Client: My starting design is an antibody Fv against an AlpA family phage regulatory protein from Xanthomonas.

Target sequence: MTNNDPRASRLINSEATACLVGVALNTLAALVREGDFPAPIRLGPRATFYDRDAVRAWLDYQRDARGTVRRSPGRRSAA

Starting design: VH: EVQLVESGGGLVQPGGSLRLSCAASEFTLSLYNMSWVRQAPGKGLEWVSVILVLDFTHYADSVKGRFTISRDSSKNTLYLQMNSLRAEDTAVYYCARLRTPYAFHYWGQGTLVTVSS VL: DIQMTQPPSPLFASVGDRVTITCRASQSIKKLLAWYQQKPGKAPKLLIYKASTLYSGVPSRFSGSGSETEFTLTISSLQPDDFATYYCQQSRRHPLTFGQGTKVEIK

This is the structural model for those sequences.
């Protein structure tokens, strides 16, 4: 069970979230504070996390081309 | 309060060009997905284009290759460059802010574009 | 493209009626559906998003339900201010698409 527990891999911190999205930490903070981004999960005063699946869904929507698969940005010059 | 003010509409001949502007106030435009939605006289709503937070753009097939959405963060303004205009492009054009879960929360009052000989 | 279909317009109703407007998606959009109200000469106004979440400032007589492909907007007791055209809109995939609208008219 624990080897396959999806909850153990779902939460990511702010640094990992900014890396996944491809923005600076202060840009992520601005998106969370006043912009359009999935709500953070606060587990304590300094324990802010994000649902990785929600962040990935948000990112996929940004890049969506009607479900047409695009090659990874690292393999093409276009983003 | 959040405001979106469109401008630049008018009468133009087929094949002509027009640039619409949408000035945003009380929010940072570049932190949101921004869209153009149009409505032909007496008809329903038709999504035209979106520019997303990460600068990806999407267009309706009916305007792809002719229209270009862009923004200028220093002026907090969204643009729609419309080229090779056709009669079927005649509509009121709304600027709208798209927010997760991707509904249009704020709309401007619209600017009329009439494409006629 | 995901096509959004609303039943034939207009829908005739009287003040005080319970009014139900339906919207069908050509493929699953989960709960990624919004409802808008529009009056002549005015911009659309958001009522409901995420299928059932009431937007701030919208009267509680409005409610939404549904998921996947079948959705409804309900006005529990129609008021004079509610005679308008109602649009559904999916946000699961680009291009974003609207239903053709349902006009609620006085009977």
């Amino acid at each position: 069970m624990t080897n396959n527990d999806p909850r153990a891999s779902r939460l990511i911190n702010s640094e990992a979230t900014a890396c996944l999205v491809g923005v600076a930490l202060n840009t992520l903070a601005a998106l969370v504070r006043e912009g359009d981004f999935p709500a953070p999960i606060r587990l304590g005063p300094r324990a802010t996390f994000y649902d990785r699946d929600a962040v990935r869904a948000w990112l996929d929507y940004q890049r969506d081309a009607r479900g047409t698969v695009r090659r990874s940005p690292g393999r093409r010059s276009a983003a | 309060e959040v405001q979106l003010v469109e401008s630049g509409g008018g009468l133009v001949q087929p094949g002509g060009s027009l640039r619409l502007s949408c000035a945003a106030s009380e929010f940072t435009l570049s932190l949101y997905n921004m869209s153009w939605v149009r409505q032909a006289p007496g008809k329903g709503l038709e999504w035209v284009s979106v520019i997303l937070v990460l600068d990806f753009t999407h267009y309706a097939d009916s305007v792809k290759g002719r229209f270009t959405i862009s923004r200028d963060s220093s002026k907090n303004t969204l643009y729609l460059q419309m080229n090779s205009l056709r009669a079927e492009d005649t509509a009121v054009y709304y600027c709208a802010r798209l927010r997760t879960p991707y509904a249009f929360h704020y709309w401007g009052q619209g600017t009329l574009v009439t494409v006629s000989s | 493209d995901i096509q959004m279909t609303q039943p034939p317009s207009p829908l005739f109703a009287s003040v005080g009626d319970r009014v139900t407007i339906t919207c069908r998606a050509s493929q699953s959009i989960k709960k990624l559906l919004a409802w808008y109200q529009q009056k002549p000469g005015k911009a659309p106004k958001l009522l409901i998003y995420k299928a059932s979440t009431l937007y701030s400032g919208v009267p509680s007589r409005f409610s939404g339900s549904g998921s996947e492909t079948e959705f409804t907007l309900t006005i529990s007791s129609l008021q004079p201010d509610d005679f308008a055209t109602y649009y559904c809109q999916q946000s699961r995939r680009h291009p974003l698409t609207f239903g053709q609208g349902t006009k609620v008219e006085i009977k």

How does it sit?

Consultant: All structures and binding changes here are computed predictions, not measurements. Numbering runs sequentially along each chain; I label binder residues heavy or light, and the rest are the target's.

Heavy CDR-H1 lies along Ala30, Leu31 and the Glu34–Asp36 loop. CDR-H2 meets the helix carrying Trp58, Tyr61 and Gln62, while CDR-H3 reaches Asp36 and Tyr61. Light CDR-L3 also touches Tyr61.

Client: Take heavy P101Y with light S91V/H94F. Heavy Pro101 has no steady contact, light Ser91 grazes Tyr61, and light His94 rests against it. Gain, loss, or wash?

Consultant: A large predicted gain, making this the reference. The binder repositions. Heavy Tyr101 lies against Ala57 and Tyr61 and hydrogen-bonds to the Ala57 backbone. Light Val91's backbone bonds to Tyr61, and light Phe94 covers Tyr61 and Asp64. Heavy Thr100 gains Trp58 and Tyr61, though heavy Arg99 and Tyr102 lose contacts. Enclosing Tyr61 probably helps, but no single swap can take the credit.

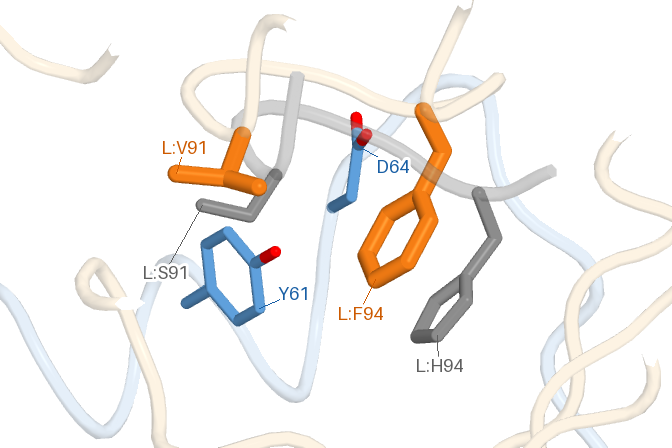
Light H94F/S91V beside Tyr61 and Asp64, with old side chains gray, new ones orange and target residues blue. Each close-up shows one of several predicted models, with close polar atoms joined by dashes; the text goes by what most predictions agree on, which may be fewer bonds.

Client: Heavy Tyr32 lies along Glu34, Gly35 and Asp36, hydrogen-bonding to the Glu34 backbone. Would you expect heavy Y32F to destabilise the complex?

Consultant: No, it is likely stabilised, and this becomes the reference. Heavy Phe32 keeps the packing without the hydrogen bond. The ring seems to be what matters; the hydroxyl may not repay the cost of shedding its water.

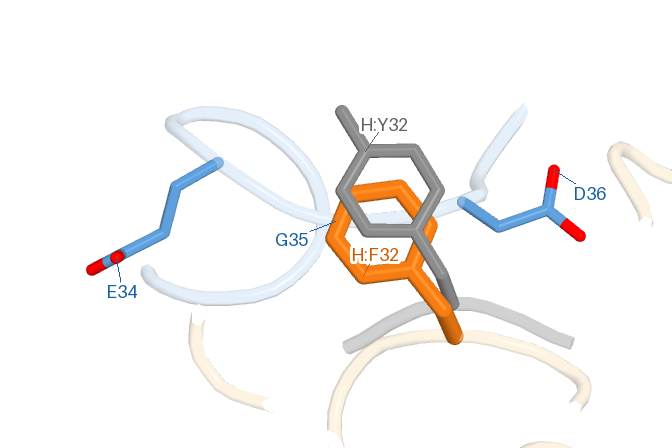
Heavy Y32F beside Glu34, Gly35 and Asp36.

Client: Heavy Asn33 hydrogen-bonds to Asp36 and Gln62. Heavy Leu54 contacts Val21, Trp58 and Gln62, its backbone bonding to Gln62. Is heavy N33Q/L54T harmful or helpful?

Consultant: Very harmful, by prediction. Heavy Gln33 bonds only to Asp36, and heavy Thr54 bonds to Gln62 but loses Val21. The binder moves, and heavy Tyr101 leaves Ala57. The longer amide may fit the bridge poorly, and threonine offers less hydrophobic surface.

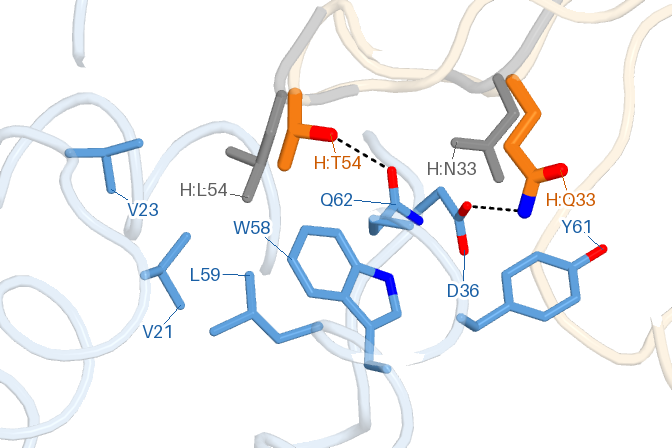
Heavy N33Q/L54T with Val21, Asp36, Trp58 and Gln62.

Client: Heavy His58 rests on Asp64, and heavy Arg99 just brushes Asp36. Is the binder improved by heavy H58A/R99K?

Consultant: It appears so in the model, and this is the new reference. Heavy Ala58 meets Ala65, while heavy Lys99 stays peripheral. The binder resettles, and light Phe94 gains a backbone hydrogen bond to Asp64. The smaller residue at heavy 58 may allow a closer fit, though the swaps aren't separated.

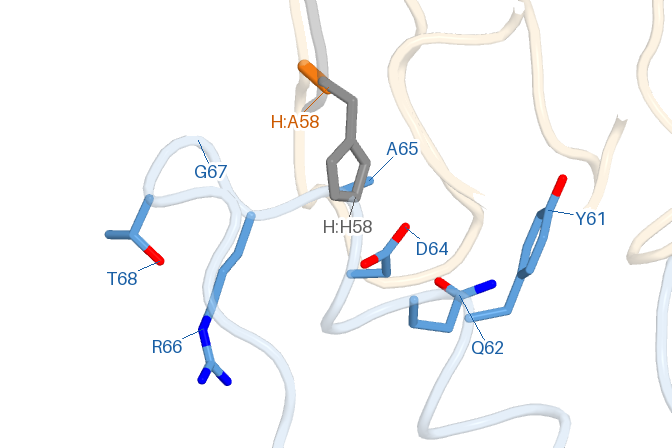
Heavy H58A near Asp64 and Ala65.

Client: Quick check on heavy D55G/F56N. Heavy Asp55 has no steady partner, and heavy Phe56 leans on Gln62 and Arg63. Gain, loss, or wash?

Consultant: A predicted wash, so the reference stays. Heavy Gly55 finds no partner either. Heavy Asn56 trades the ring's packing for a hydrogen bond to the Gln62 backbone, plausibly an even exchange.

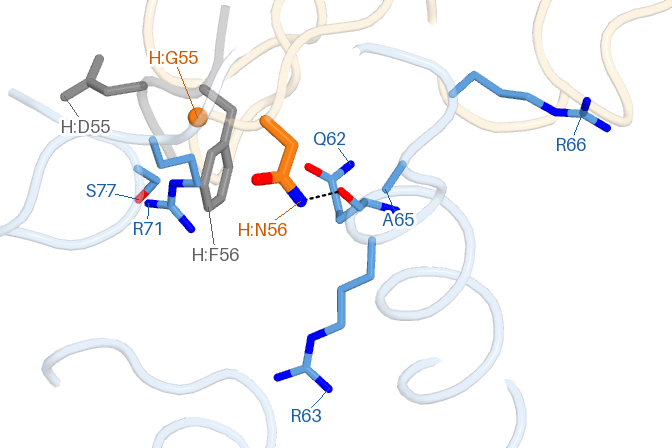
Heavy D55G/F56N near Gln62, Arg63 and Arg66.

Client: Heavy Thr57 only skims Ala65 and Arg66. Would heavy F56N/T57I, again replacing that ring, destabilise the complex?

Consultant: No, stability likely stays the same, and neither swap is kept. Heavy Asn56 bonds to the Gln62 backbone and touches Arg66. Heavy Ile57 remains marginal, so its added hydrophobic surface probably goes unused.

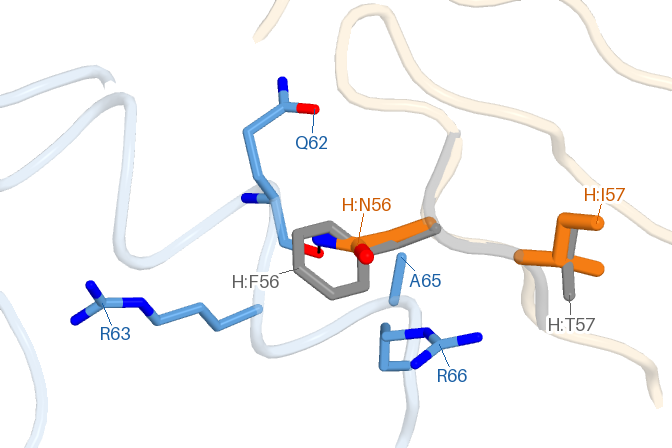
Heavy F56N/T57I near Gln62, Ala65 and Arg66.

Client: Consider restoring starting residues with heavy F32Y/K99R and light F94H. Heavy Phe32 lines the Glu34–Asp36 loop, heavy Lys99 brushes Asp36, and light Phe94 engages Tyr61 and Asp64. Harmful or helpful?

Consultant: Harmful, the model says. Heavy Tyr32 regains its Glu34 bond, and heavy Arg99 remains peripheral. Light His94 bonds to Tyr61 and touches Ala65 but loses Asp64, while light Val91 loses its Tyr61 bond. The earlier single swap implicates heavy Tyr32, and the rearrangement around Tyr61 may add to the cost.

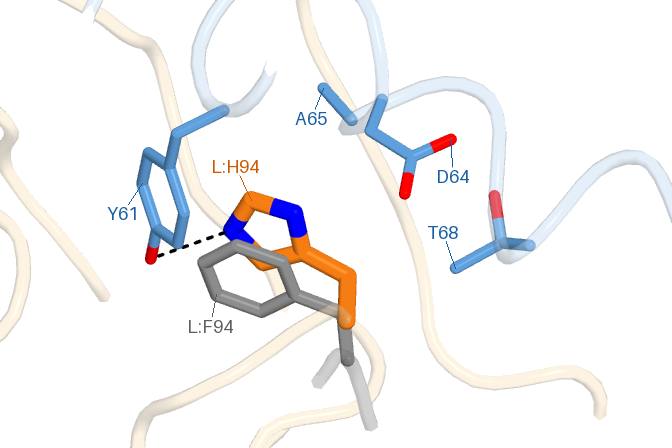
Light F94H beside Tyr61, Asp64 and Ala65.

Client: Heavy Leu52 touches Gln62, heavy Phe56 covers Gln62 and Arg63, and light Arg93 grazes Asp64. Does heavy L52Y/F56L with light R93F improve the binder?

Consultant: It appears not; predicted binding worsens greatly. Heavy Tyr52 still touches Gln62, heavy Leu56 hardly reaches the target, and light Phe93 has no steady contact. The binder shifts, losing hydrogen bonds from heavy Leu54 to Gln62, heavy Tyr101 to Ala57 and light Phe94 to Asp64. Crowding by the new tyrosine is one possible cause.

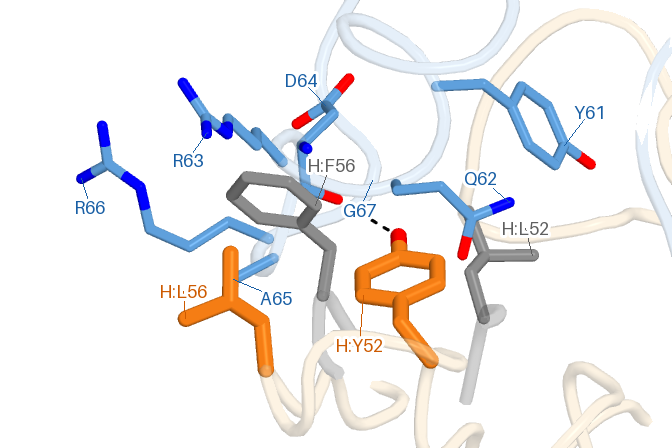
Heavy L52Y/F56L near Tyr61, Gln62 and Arg63.

Client: Heavy Leu31 nestles against Ala30, Leu31 and Glu34, bonding backbone to backbone with Asp36. Heavy Leu98 contacts Tyr61, which light Arg92 only brushes. Heavy L31V/L98F with light R92Y: gain, loss, or wash?

Consultant: A large predicted loss. Heavy Val31 keeps the backbone bond but exchanges Ala30 for Gly35. Heavy Phe98 still contacts Tyr61, and light Tyr92 stays marginal. Heavy Asn33 loses its Gln62 bond and heavy Tyr101 its Ala57 bond. Valine may be too short, or phenylalanine too bulky, to preserve the fit.

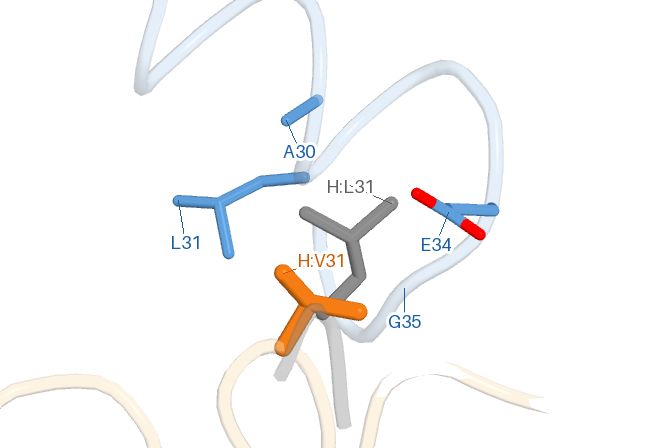
Heavy L31V with target Ala30, Leu31, Glu34 and Gly35.

Client: Would heavy L52S/Y101W destabilise the complex? Heavy Leu52 sits against Gln62, and heavy Tyr101 contacts Tyr61 and bonds to the Ala57 backbone.

Consultant: Yes, it is likely destabilised. Heavy Trp101 adds Trp58 contact but lacks the Ala57 bond. Heavy Ser52 still touches Gln62 and heavy Thr100 gains a bond to it, yet the backbones of heavy Val53 and Leu54 lose theirs. The extra ring surface apparently cannot make up for this.

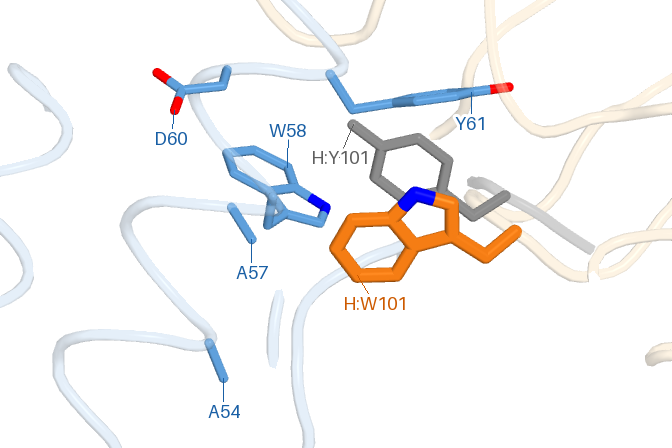
Heavy Y101W beside Ala57, Trp58 and Tyr61.

Client: Light Leu96 makes only glancing contact with Tyr61. Is light L96K harmful or helpful?

Consultant: It is predicted to be harmful. Light Lys96 contacts Tyr61 more fully, but light Val91 loses its backbone bond to that residue. A charged side chain probably disturbs the largely nonpolar surroundings of Tyr61.

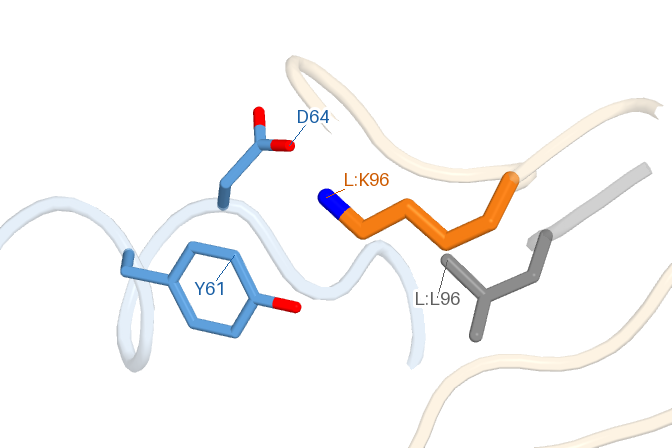
Light L96K near Tyr61 and Asp64.

Client: Heavy Leu31 holds the Ala30 patch, heavy Asn33 bridges Asp36 and Gln62, and light Val91's backbone bonds to Tyr61. Is the binder improved by heavy L31H/N33Y with light V91F?

Consultant: It appears not; predicted binding is far worse. The model cannot place this variant reliably, so there are no new contacts to interpret. Rings at these close-fitting positions may simply be too large.

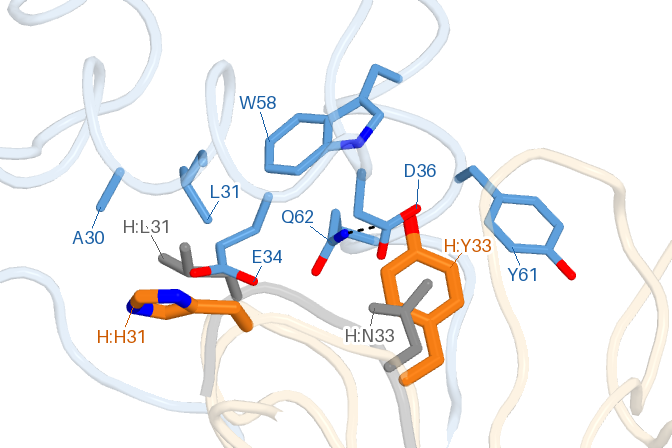
Heavy L31H/N33Y with target Leu31, Glu34, Asp36 and Gln62.

Client: What about heavy N33H with light V91A/F94M? That replaces the Asp36–Gln62 bridge and the light-chain residues holding Tyr61 and Asp64. Gain, loss, or wash?

Consultant: A large loss in the prediction. Heavy His33 touches Gln62 but bonds to neither partner. Light Ala91 keeps the backbone bond, while light Met94 leaves Tyr61 and Asp64 for the Ala65 backbone. The binder moves and forms new bonds elsewhere, but heavy Leu31 and Phe32 lose Asp36. Losing the bridge and the aromatic cover plausibly outweighs those additions.

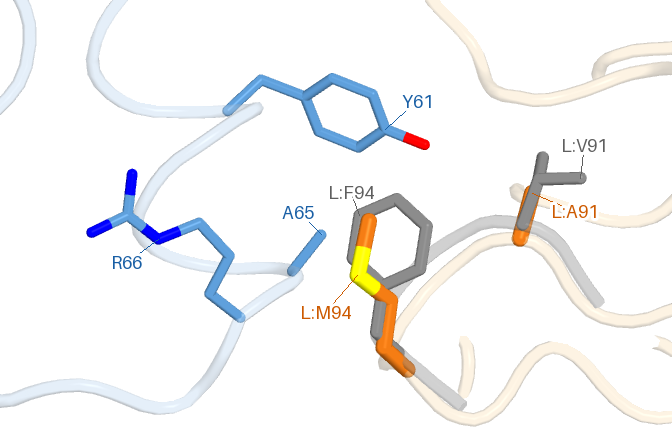
Light V91A/F94M near Tyr61, Ala65 and Arg66, with the old binder overlaid on the new pose.

Client: Light Lys30, in CDR-L1, has no steady target contact. Would you expect light K30R to destabilise the complex?

Consultant: No, stability likely stays the same, so the reference stands. Light Arg30 keeps the charge and likewise finds no partner.

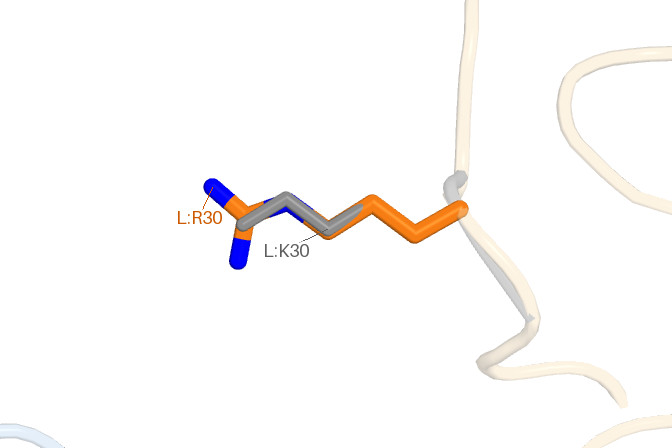
Light K30R, with the old binder overlaid on the new pose and no target residue close enough to draw.

Client: Heavy Ser30 lacks a steady contact, while heavy Phe56 rests on Gln62 and Arg63. Is heavy S30D/F56N harmful or helpful?

Consultant: Neither; it is predicted to be roughly neutral and isn't kept. Heavy Asp30 stays unengaged. Heavy Asn56 bonds to the Gln62 backbone and to Arg66, again seemingly just offsetting the lost ring.

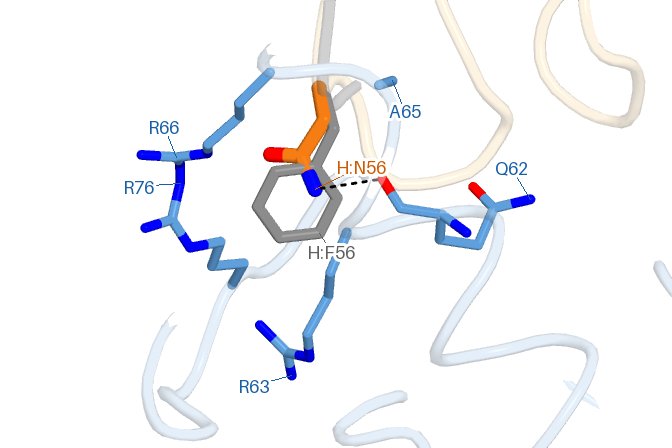
Heavy F56N near Gln62, Arg63 and Arg66.

Client: Heavy Leu31 bonds to the Asp36 backbone, heavy Val53 contacts target Leu31 and Trp58 with a backbone bond to Gln62, and heavy Thr57 skims Ala65 and Arg66. Does heavy L31Y/V53P/T57N improve things?

Consultant: It appears not; predicted binding falls sharply. Heavy Tyr31 and Pro53 keep the packing but lose those backbone bonds; proline has no amide hydrogen to donate. Heavy Asn33 also loses its Gln62 bond. Heavy Asn57's new bonds to the Gly67 and Thr68 backbones apparently cannot compensate.

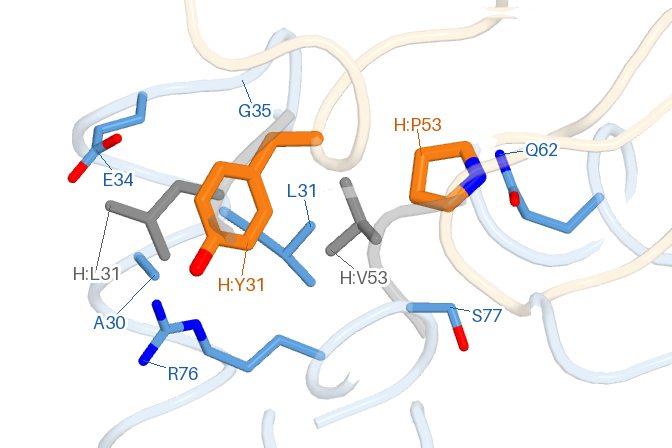
Heavy L31Y/V53P with target Ala30, Leu31, Glu34 and Gln62.

Client: Which design comes out best overall?

Consultant: The one carrying heavy Y32F/H58A/R99K/P101Y and light S91V/H94F. It is predicted to bind far better than the start, with a confidently modelled interface.

Final design: VH: EVQLVESGGGLVQPGGSLRLSCAASEFTLSLFNMSWVRQAPGKGLEWVSVILVLDFTAYADSVKGRFTISRDSSKNTLYLQMNSLRAEDTAVYYCARLKTYYAFHYWGQGTLVTVSS VL: DIQMTQPPSPLFASVGDRVTITCRASQSIKKLLAWYQQKPGKAPKLLIYKASTLYSGVPSRFSGSGSETEFTLTISSLQPDDFATYYCQQVRRFPLTFGQGTKVEIK

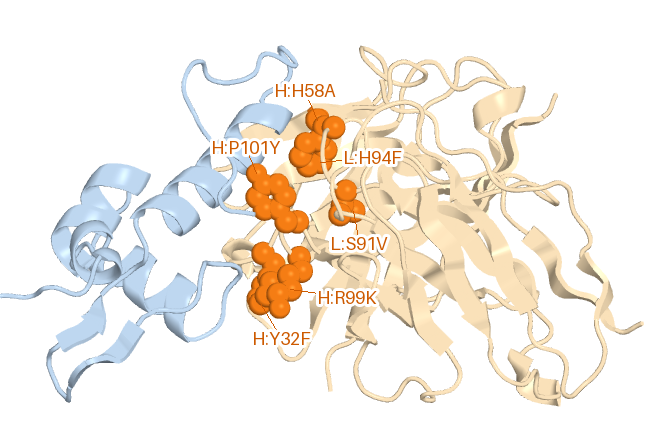
The whole final complex, target pale blue and binder pale orange, with side chains changed from the start as orange spheres.

Client: So what does this target want from a binder?

Consultant: The predictions favor aromatic and nonpolar cover around Tyr61, from heavy Tyr101 and Leu98 and light Phe94, alongside light Val91's backbone bond. Along the Glu34–Asp36 loop, they favor leucine at heavy 31 and phenylalanine over tyrosine at heavy 32, with heavy Thr100 bonding to Asp36. Heavy Asn33 bridges Asp36 and Gln62, while heavy Val53 and Leu54 supply hydrophobic contact with Trp58 and backbone bonds to Gln62. A small residue seems to suit heavy 58, and heavy 56 accepts phenylalanine or asparagine.

They disfavor lysine at light 96 and variants that replace heavy Leu31, Asn33 or Leu52 or break the Gln62 bonds, though those heavy-chain lessons come from combined swaps. An added contact at the edge is not predicted to repay a disturbed core.